Scientist: The target is an M23 family metallopeptidase from bacteria: MQGKVVTAFRAPDNGKPNDGIDIEVPAGTSVKAAEGGTVIYAGGGLAEFGNTVLIRHDNGLVTVYGHADALKVERNQRVNKGDVIATAGKSGKTSTPKVHFEVRKNSVPVDPSKYLQ

The starting antibody Fv is: VH: EVQLLESGGGLVQPGGSLRLSCAASGFTFSEYEMSWVRQAPGKGLELVSDIFTKTRGGATYYSDSVKDRFTISRDDSKNTLYLQMNSLRAEDTAVYYCTVEDKEDTHYWGQGTLVTVSS VL: DIQLTQSPSSLSASVGDRVTITCRASQSISVKGISFLHWYQQKPGKAPKLLIYRGSNLQSGVPSRFSGSGSGTDFTLTISSLQPEDFATYYCQHFWKYPFTFGGGTKVEIK

A model of the two together, with the target as the first chain:
Amino acid sequence: MQGKVVTAFRAPDNGKPNDGIDIEVPAGTSVKAAEGGTVIYAGGGLAEFGNTVLIRHDNGLVTVYGHADALKVERNQRVNKGDVIATAGKSGKTSTPKVHFEVRKNSVPVDPSKYLQ
Amino acid sequence: EVQLLESGGGLVQPGGSLRLSCAASGFTFSEYEMSWVRQAPGKGLELVSDIFTKTRGGATYYSDSVKDRFTISRDDSKNTLYLQMNSLRAEDTAVYYCTVEDKEDTHYWGQGTLVTVSS
Amino acid sequence: DIQLTQSPSSLSASVGDRVTITCRASQSISVKGISFLHWYQQKPGKAPKLLIYRGSNLQSGVPSRFSGSGSGTDFTLTISSLQPEDFATYYCQHFWKYPFTFGGGTKVEIK
Repeated sequence: MQGKVVTAFRAPDNGKPNDGIDIEVPAGTSVKAAEGGTVIYAGGGLAEFGNTVLIRHDNGLVTVYGHADALKVERNQRVNKGDVIATAGKSGKTSTPKVHFEVRKNSVPVDPSKYLQ
Repeated sequence: EVQLLESGGGLVQPGGSLRLSCAASGFTFSEYEMSWVRQAPGKGLELVSDIFTKTRGGATYYSDSVKDRFTISRDDSKNTLYLQMNSLRAEDTAVYYCTVEDKEDTHYWGQGTLVTVSS
Repeated sequence: DIQLTQSPSSLSASVGDRVTITCRASQSISVKGISFLHWYQQKPGKAPKLLIYRGSNLQSGVPSRFSGSGSGTDFTLTISSLQPEDFATYYCQHFWKYPFTFGGGTKVEIK
């Protein structure tokens, strides 16, 4: 585990429950895939989260990695658990370097803590 | 200008083989995943096969309807996509389109080549 | 496998009409407002042409009378003022997980 969780799952975040967790880390810190899967999105089209990677896993799971500085993967790329997929940054709506991390089961946010090691 | 030109279609008996080619130009071929999509006469569209770039391991996908009979391959030095079709069946009769699958902006189809499987 | 059901299977409309075509997925194909669905137009004897990517993004060179909307399982292609060149068959396709299936198509005929 690298970095301090600064906003917990379901904690208030701008008047809305956090769909994931926010982990404060130095800019440029490697962001790694939480599980093996296929990248289904890698881009900056999400204004709030900036440069974002979405990875599809088995059993309807999707992981989300937001606020990246640089993306190291592309759509349709296969990744293994622990592969570097991005570098942490401040893209999107954040004032400090951090990683926004979500886990979604069948598109519904779930507590990501059991997917962190 | 992106161009995809399929060739190699024709009439073949059941159990026969054909090899389709798709000559590509107007983009950096080696950086893009490529696909074959088919359309039976008067019917809808079916993804037949995908092939990933060599930098992503050259992985392939095949629809269940063609698995173990068809083989997708690419030659990046010739900017050419191939589909080897073996053990052809009547239900393989279709127009076969070469497509380039885009991450966002480049999504092109060739004109198609007709494969007819008939006794 | 994810099934895409298009409605209607065919329609007749006059030039200038607003046309709406729907595509329903058998499970959600959207995450964080990103929809994994494309819309294509196919004219007789021609290859399909991409109109809308990721549910709502207009492909370059496509007239602004075409638009896509929807999220989750329900998606809509709209032609705001039908033109003579718009008679064609329209298909949706998802790319959520293999197999990347197509809808059955919607044939649009000019009345």

Colleague: Every structure and binding effect discussed here comes from computational prediction, not laboratory measurement.

Scientist: The first candidate is H:Lys103Gln/L:Phe36Tyr, numbering each chain sequentially, with H: for heavy, L: for light and target residues unprefixed. What happens?

Colleague: H:Lys103 forms a salt bridge with Glu74, and L:Phe36 rests against Ile40. The candidate is predicted to bind much more weakly, with no reliable placement on the target. Losing the charge pair or adding a hydroxyl beside a hydrophobic side chain could be responsible. The starting design remains the incumbent.

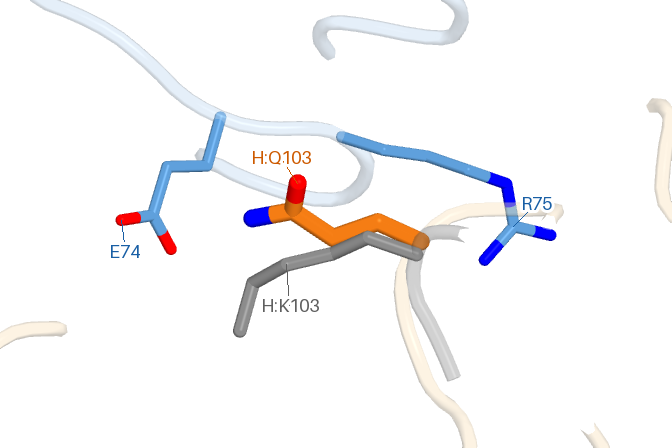
H:Lys103Gln is overlaid on the incumbent's pose near Glu74 and Arg75, with the old side chain gray, the new orange and target residues blue. The close-ups each come from a single predicted structure, whose polar contacts are dashed; a bond that most other predictions lack is treated as absent in the text.

Scientist: What about H:Arg56Ala/L:Lys32Ala?

Colleague: H:Arg56, in CDR-H2, pairs with Glu74, touches Gln77 and hydrogen-bonds to the Arg75 backbone. L:Lys32, in CDR-L1, makes salt bridges with Asp19 and Glu102 while lying against Phe49 and the similarly charged Arg104. This pair is predicted to bind more weakly. H:Ala56 still touches Glu74, but L:Ala32 only grazes its surroundings. New links from H:Glu33 to Arg75 and H:Thr53 to Glu74 apparently cannot replace two long side chains.

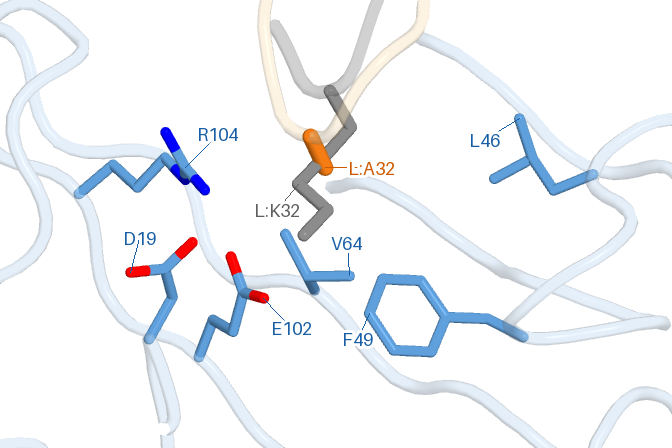
L:Lys32Ala is shown with Asp19, Phe49, Glu102 and Arg104.

Scientist: And aromatic residues in CDR-L1, L:Lys32Tyr/L:Ile34Trp?

Colleague: The lysine has its salt bridges to Asp19 and Glu102, and L:Ile34 nestles against Tyr41 and Leu46. The prediction is that this binds far more weakly. No dependable pose emerges, so crowding by the larger rings is only a possible explanation.

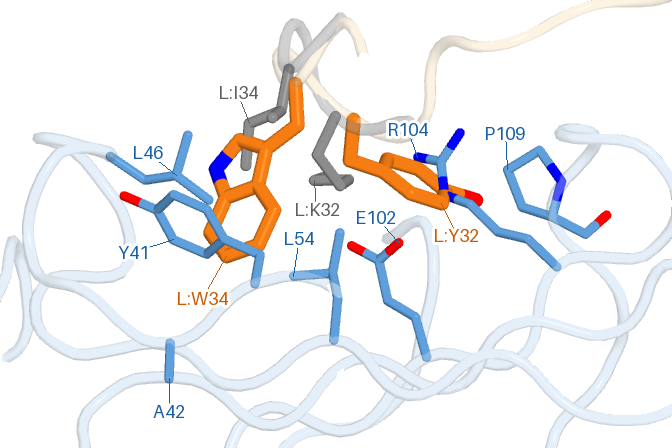
L:Lys32Tyr/L:Ile34Trp is overlaid on the incumbent's pose near Tyr41, Leu46, Glu102 and Arg104.

Scientist: How does L:Phe36Tyr/L:Phe95Leu fare?

Colleague: L:Phe36 contacts Ile40, while L:Phe95, in CDR-L3, leans on Arg75. With both replaced, the Fv is predicted to bind much more weakly, and its position is uncertain. The recurring tyrosine is a suspect, though leucine also gives up a flat ring suited to lying against arginine.

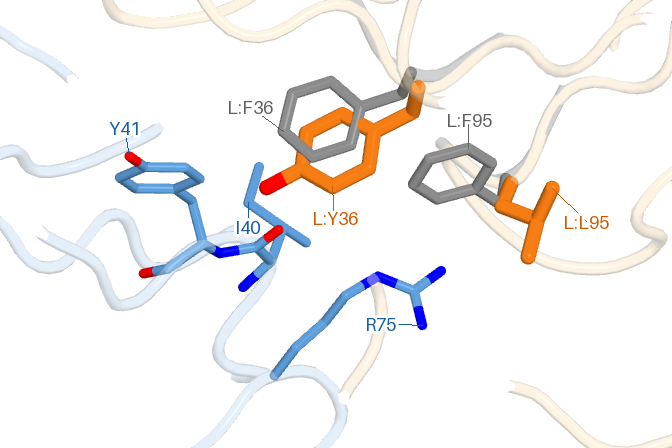
L:Phe36Tyr/L:Phe95Leu is superimposed on the incumbent's pose beside Ile40, Tyr41 and Arg75.

Scientist: What comes of L:Arg54Ala/L:Phe95Pro?

Colleague: L:Arg54, in CDR-L2, just brushes Tyr41, and L:Phe95 has that Arg75 contact. This candidate is also predicted to bind far more weakly. There are no trustworthy new contacts to read, but proline removes the ring and restricts the backbone, which could distort CDR-L3.

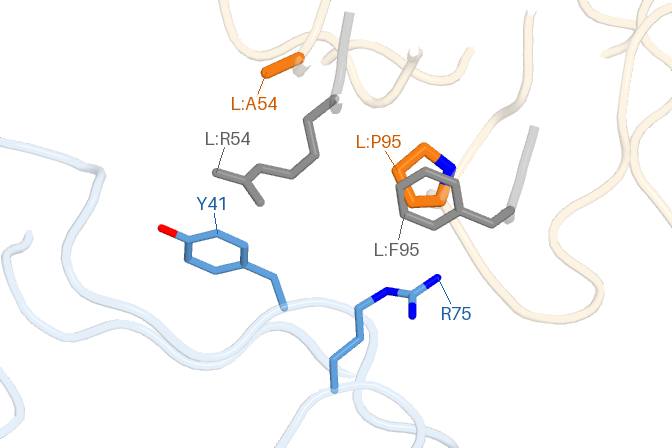
L:Arg54Ala/L:Phe95Pro is overlaid on the incumbent's pose with Tyr41 and Arg75.

Scientist: Next is L:Ser30Asp/L:Ile34Trp.

Colleague: L:Ser30 hydrogen-bonds through its backbone to Ser107, and L:Ile34 meets Tyr41 and Leu46. The resulting Fv is predicted to bind much more weakly, without a convincing pose. Both candidates with L:Trp34 fare badly, suggesting limited room, although the added negative charge may also matter.

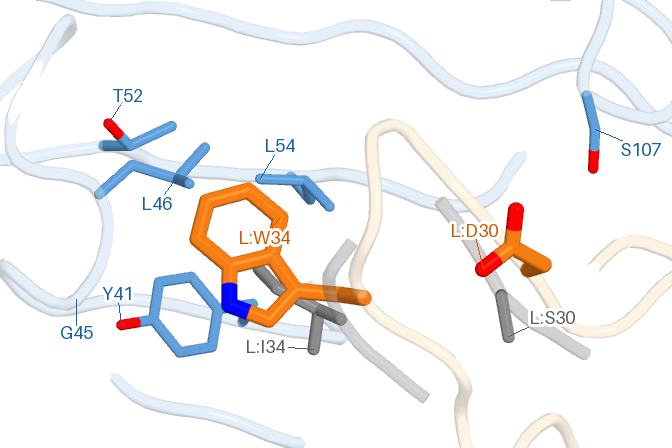
L:Ser30Asp/L:Ile34Trp appears with Tyr41, Leu46, Leu54 and Ser107.

Scientist: And L:Ser30Val/L:Val31Arg?

Colleague: Beside the serine's backbone bond to Ser107, L:Val31 sits against Leu54 and Val62. These mutations are predicted to make the Fv bind far more weakly. Its placement is unresolved, but pushing a long, charged arginine into a hydrophobic patch is plausibly costly.

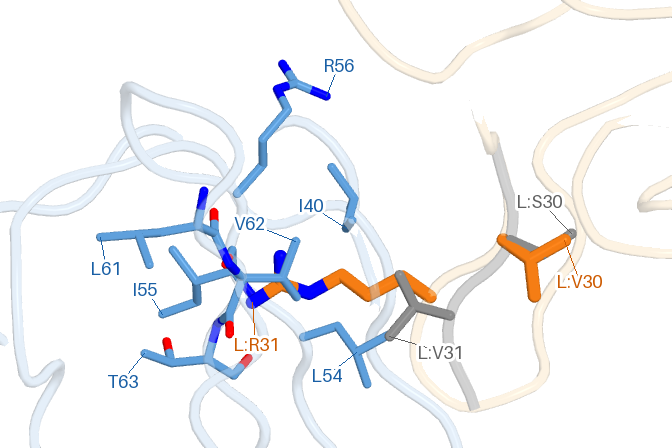
L:Ser30Val/L:Val31Arg is superimposed on the incumbent's pose near Ile40, Leu54, Arg56 and Val62.

Scientist: What does L:Lys32Leu/L:Trp96Phe do?

Colleague: L:Lys32 pairs with Asp19 and Glu102, close to positive Arg104. L:Trp96 touches Ile40 and Val62, and its backbone bonds to the target's Arg56. The candidate is predicted to bind more tightly and becomes the incumbent.

L:Leu32 fits against Leu46, Phe49, Val64 and Arg104, while L:Phe96 meets Gly60 and Asn106. In CDR-H3, H:Glu101 and H:Asp102 gain hydrogen bonds to Asn76, though L:Ile34 loses Leu46. Hydrophobic packing without charge repulsion may outweigh the lost salt bridges, but neither mutation can take sole credit.

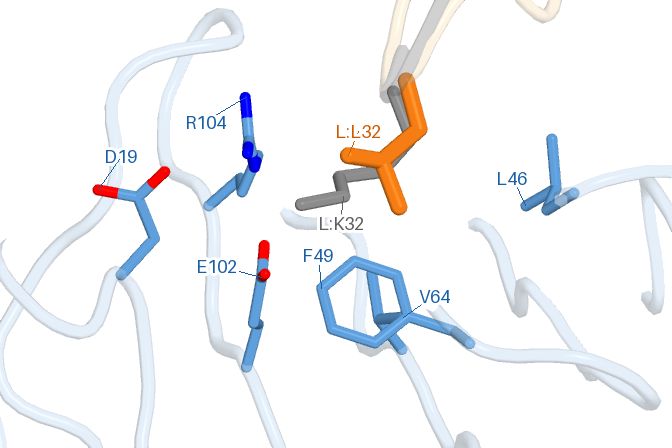
L:Lys32Leu is shown among Asp19, Leu46, Phe49, Val64, Glu102 and Arg104.

Scientist: On that background, what about H:Phe52Asn alone?

Colleague: In this incumbent, the CDR-H2 phenylalanine lies against Arg78. With asparagine, the Fv is predicted to bind more tightly, so the mutation is carried forward. H:Asn52 also lies against Arg78, and the contacts alone do not explain the gain. A smaller polar group may simply suit that charged neighbour better.

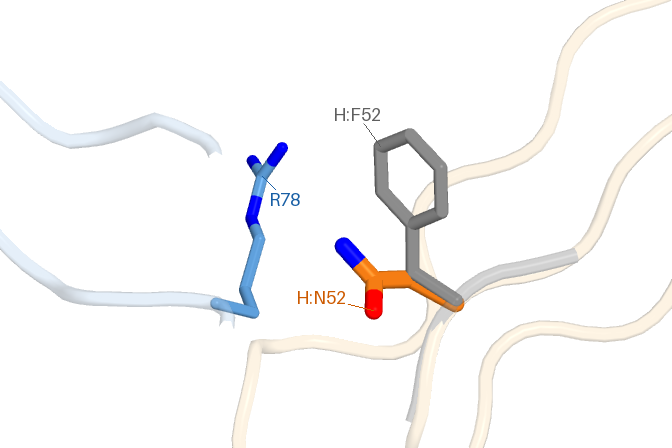
H:Phe52Asn is shown beside Arg78.

Scientist: How about H:Thr55Lys/L:Phe95Ile?

Colleague: H:Thr55 scarcely reaches Asn80. L:Phe95 now rests on Ile40, with a backbone hydrogen bond to the target's Arg56. This combination is predicted to bind much more weakly. L:Ile95 keeps the backbone bond but loses the Ile40 packing, H:Lys55 finds no consistent partner, and L:Arg54 gains contact with Arg75. The missing ring seems the likelier cause, though it is not isolated.

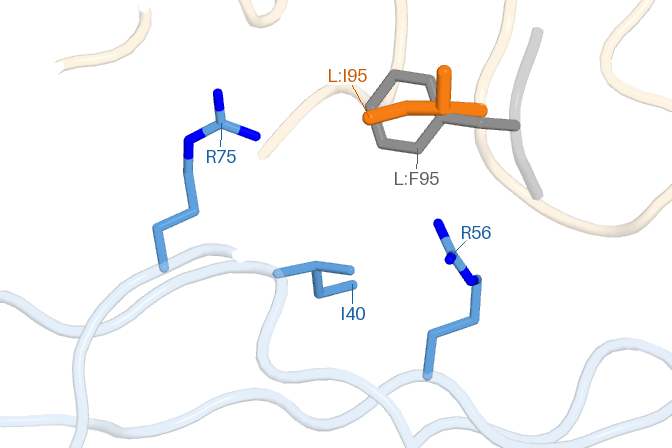
L:Phe95Ile appears with the target's Ile40, Arg56 and Arg75.

Scientist: What happens with L:Ser30His/L:Leu32Ala?

Colleague: L:Ser30 has its backbone bond to Ser107, and L:Leu32 contacts Leu46, Phe49, Val64 and Arg104. Relative to the incumbent, this is predicted to bind far more weakly. Histidine merely skims Ser107, and alanine retains only Val64 and Arg104. The Fv shifts, gaining some light-chain packing while H:Asn52 and H:Arg56 lose hold of Arg78. Loosening CDR-L1 may therefore disturb distant contacts too.

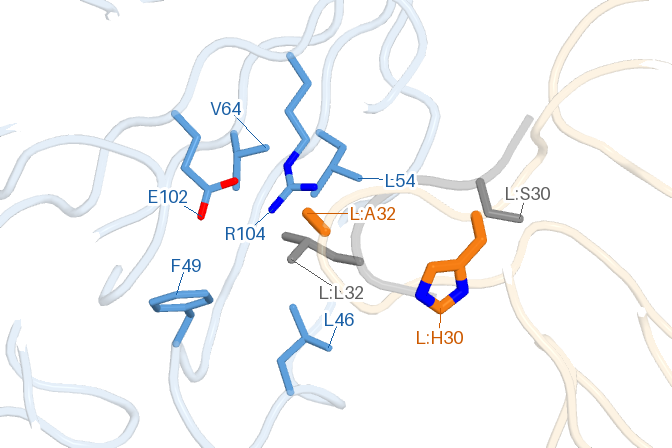
L:Ser30His/L:Leu32Ala is shown with Leu46, Phe49, Val64 and Arg104.

Scientist: And H:Glu33Ala/H:Thr55Lys?

Colleague: H:Glu33, in CDR-H1, has no stable target contact at this stage, and H:Thr55 only brushes Asn80. The pair is predicted to bind more tightly, making it the new incumbent.

H:Lys55 lies along Arg78, Val79 and Asn80 and forms a salt bridge with Asp83. It also hydrogen-bonds to the Arg78 backbone and, through its own backbone, to Asn80. H:Ala33 just grazes Arg78, H:Asn52 loses its packing there, and H:Arg56 moves its hydrogen bond from Arg78 to Asn80. The lysine's network looks useful, but the same residue finds no steady partner alongside L:Phe95Ile. It may depend on keeping that ring, removing H:Glu33, or both.

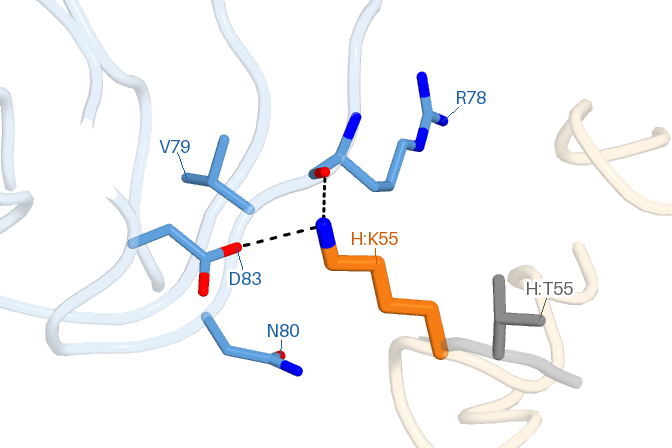
H:Thr55Lys appears with Arg78, Val79, Asn80 and Asp83.

Scientist: What is the effect of H:Thr53Leu/L:Ser28Asn?

Colleague: H:Thr53 lightly touches Arg78, and the L:Ser28 backbone bonds to Ser107. This candidate is predicted to bind about as tightly as the incumbent, which stays. Leucine settles against Arg78, and asparagine adds packing to the retained Ser107 bond. Meanwhile, H:Lys55 loses Asn80, and H:Arg56 takes over its salt bridge with Asp83. The gains and losses seem to cancel.

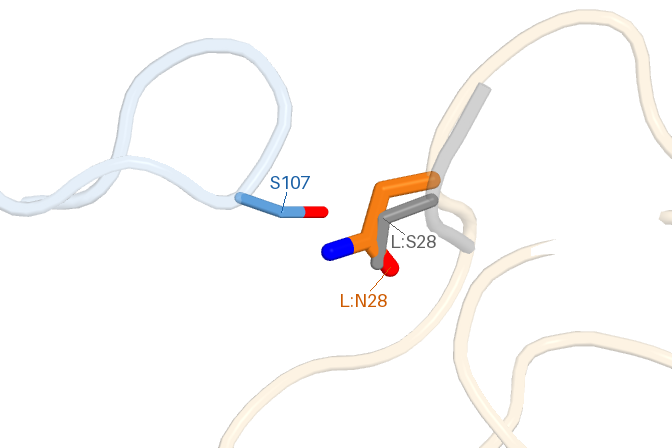
L:Ser28Asn is shown next to Ser107.

Scientist: What about L:Phe96Thr by itself?

Colleague: The phenylalanine covers Gly60 and Asn106. Replacing it is predicted to make the Fv bind much more weakly. Threonine makes only glancing contact with the target's Arg56 and Gly60. Despite some new contacts elsewhere, H:Glu101 loses a salt bridge with Arg75, and L:Gln27 a hydrogen bond to Asn106. Here a single mutation is responsible, probably because threonine is too small to replace the ring's surface.

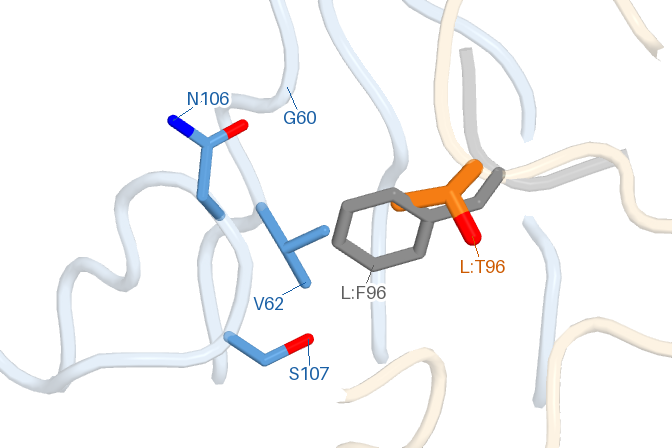
L:Phe96Thr appears with Gly60, Val62, Asn106 and Ser107.

Scientist: How does H:Glu104Gln/L:Phe36Tyr compare?

Colleague: H:Glu104, in CDR-H3, hardly meets Arg75, whereas L:Phe36 now sits against the target's Ile40, Arg56 and Val62. The candidate is predicted to bind far more weakly and cannot be placed reliably. L:Phe36Tyr gives this result with three different partners, suggesting that its hydroxyl is poorly accommodated, although it never appears alone.

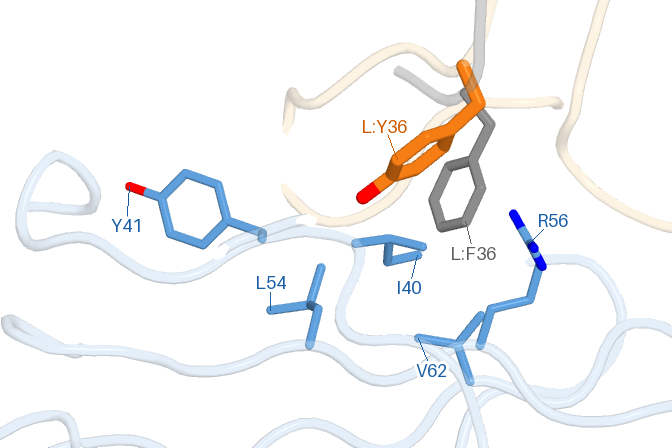
L:Phe36Tyr is shown among the target's Ile40, Tyr41, Leu54, Arg56 and Val62.

Scientist: And L:Ile29Pro/L:Arg54Ser?

Colleague: L:Ile29 grazes Ser107, and L:Arg54 lies against Arg75 despite their shared positive charge. This Fv is predicted to bind much more weakly. Proline has no persistent contact, serine scarcely reaches Arg75, and H:Lys55 loses Asn80 and Asp83. Any relief from repulsion may be outweighed by lost packing or by proline reshaping CDR-L1.

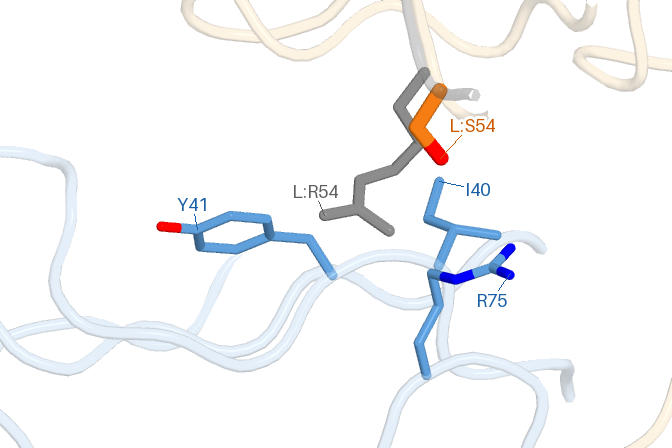
L:Arg54Ser appears with Ile40, Tyr41 and Arg75.

Scientist: Which design is best overall?

Colleague: The incumbent carrying H:Glu33Ala/H:Phe52Asn/H:Thr55Lys/L:Lys32Leu/L:Trp96Phe. It is predicted to bind far more tightly than the starting Fv, with a confidently modelled interface.

Its sequence is: VH: EVQLLESGGGLVQPGGSLRLSCAASGFTFSEYAMSWVRQAPGKGLELVSDINTKKRGGATYYSDSVKDRFTISRDDSKNTLYLQMNSLRAEDTAVYYCTVEDKEDTHYWGQGTLVTVSS VL: DIQLTQSPSSLSASVGDRVTITCRASQSISVLGISFLHWYQQKPGKAPKLLIYRGSNLQSGVPSRFSGSGSGTDFTLTISSLQPEDFATYYCQHFFKYPFTFGGGTKVEIK

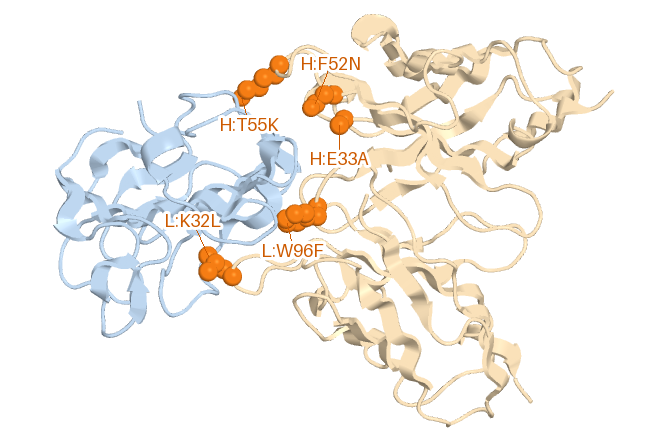
The whole final complex shows the target in pale blue and the binder in pale orange, with side chains that differ from the start as orange spheres.

Scientist: So what does this target want from a binder?

Colleague: The predictions favor moderately sized aliphatic side chains in CDR-L1: L:Val31 against Leu54 and Val62, L:Leu32 against Leu46, Phe49 and Val64, and L:Ile34 against Tyr41. They favor phenylalanine at L:36 and L:95 around Ile40, and at L:96 over Gly60 and Asn106. Backbone hydrogen bonds to the target's Ser107 and Arg56 accompany that packing.

On the heavy chain they favor polar partners: H:Asn52, which hydrogen-bonds to Arg78 in the final design, H:Lys55 reaching Asp83, H:Arg56 bonding to Asn80, and H:Glu101 pairing with Arg75.

They disfavor charge at L:31, alanine or tyrosine at L:32, tryptophan at L:34, tyrosine at L:36, shortening L:Arg54, and removing the rings at L:95 or L:96. Only H:Phe52Asn and L:Phe96Thr are isolated, so the other preferences remain inferences from paired mutations and modelled contacts.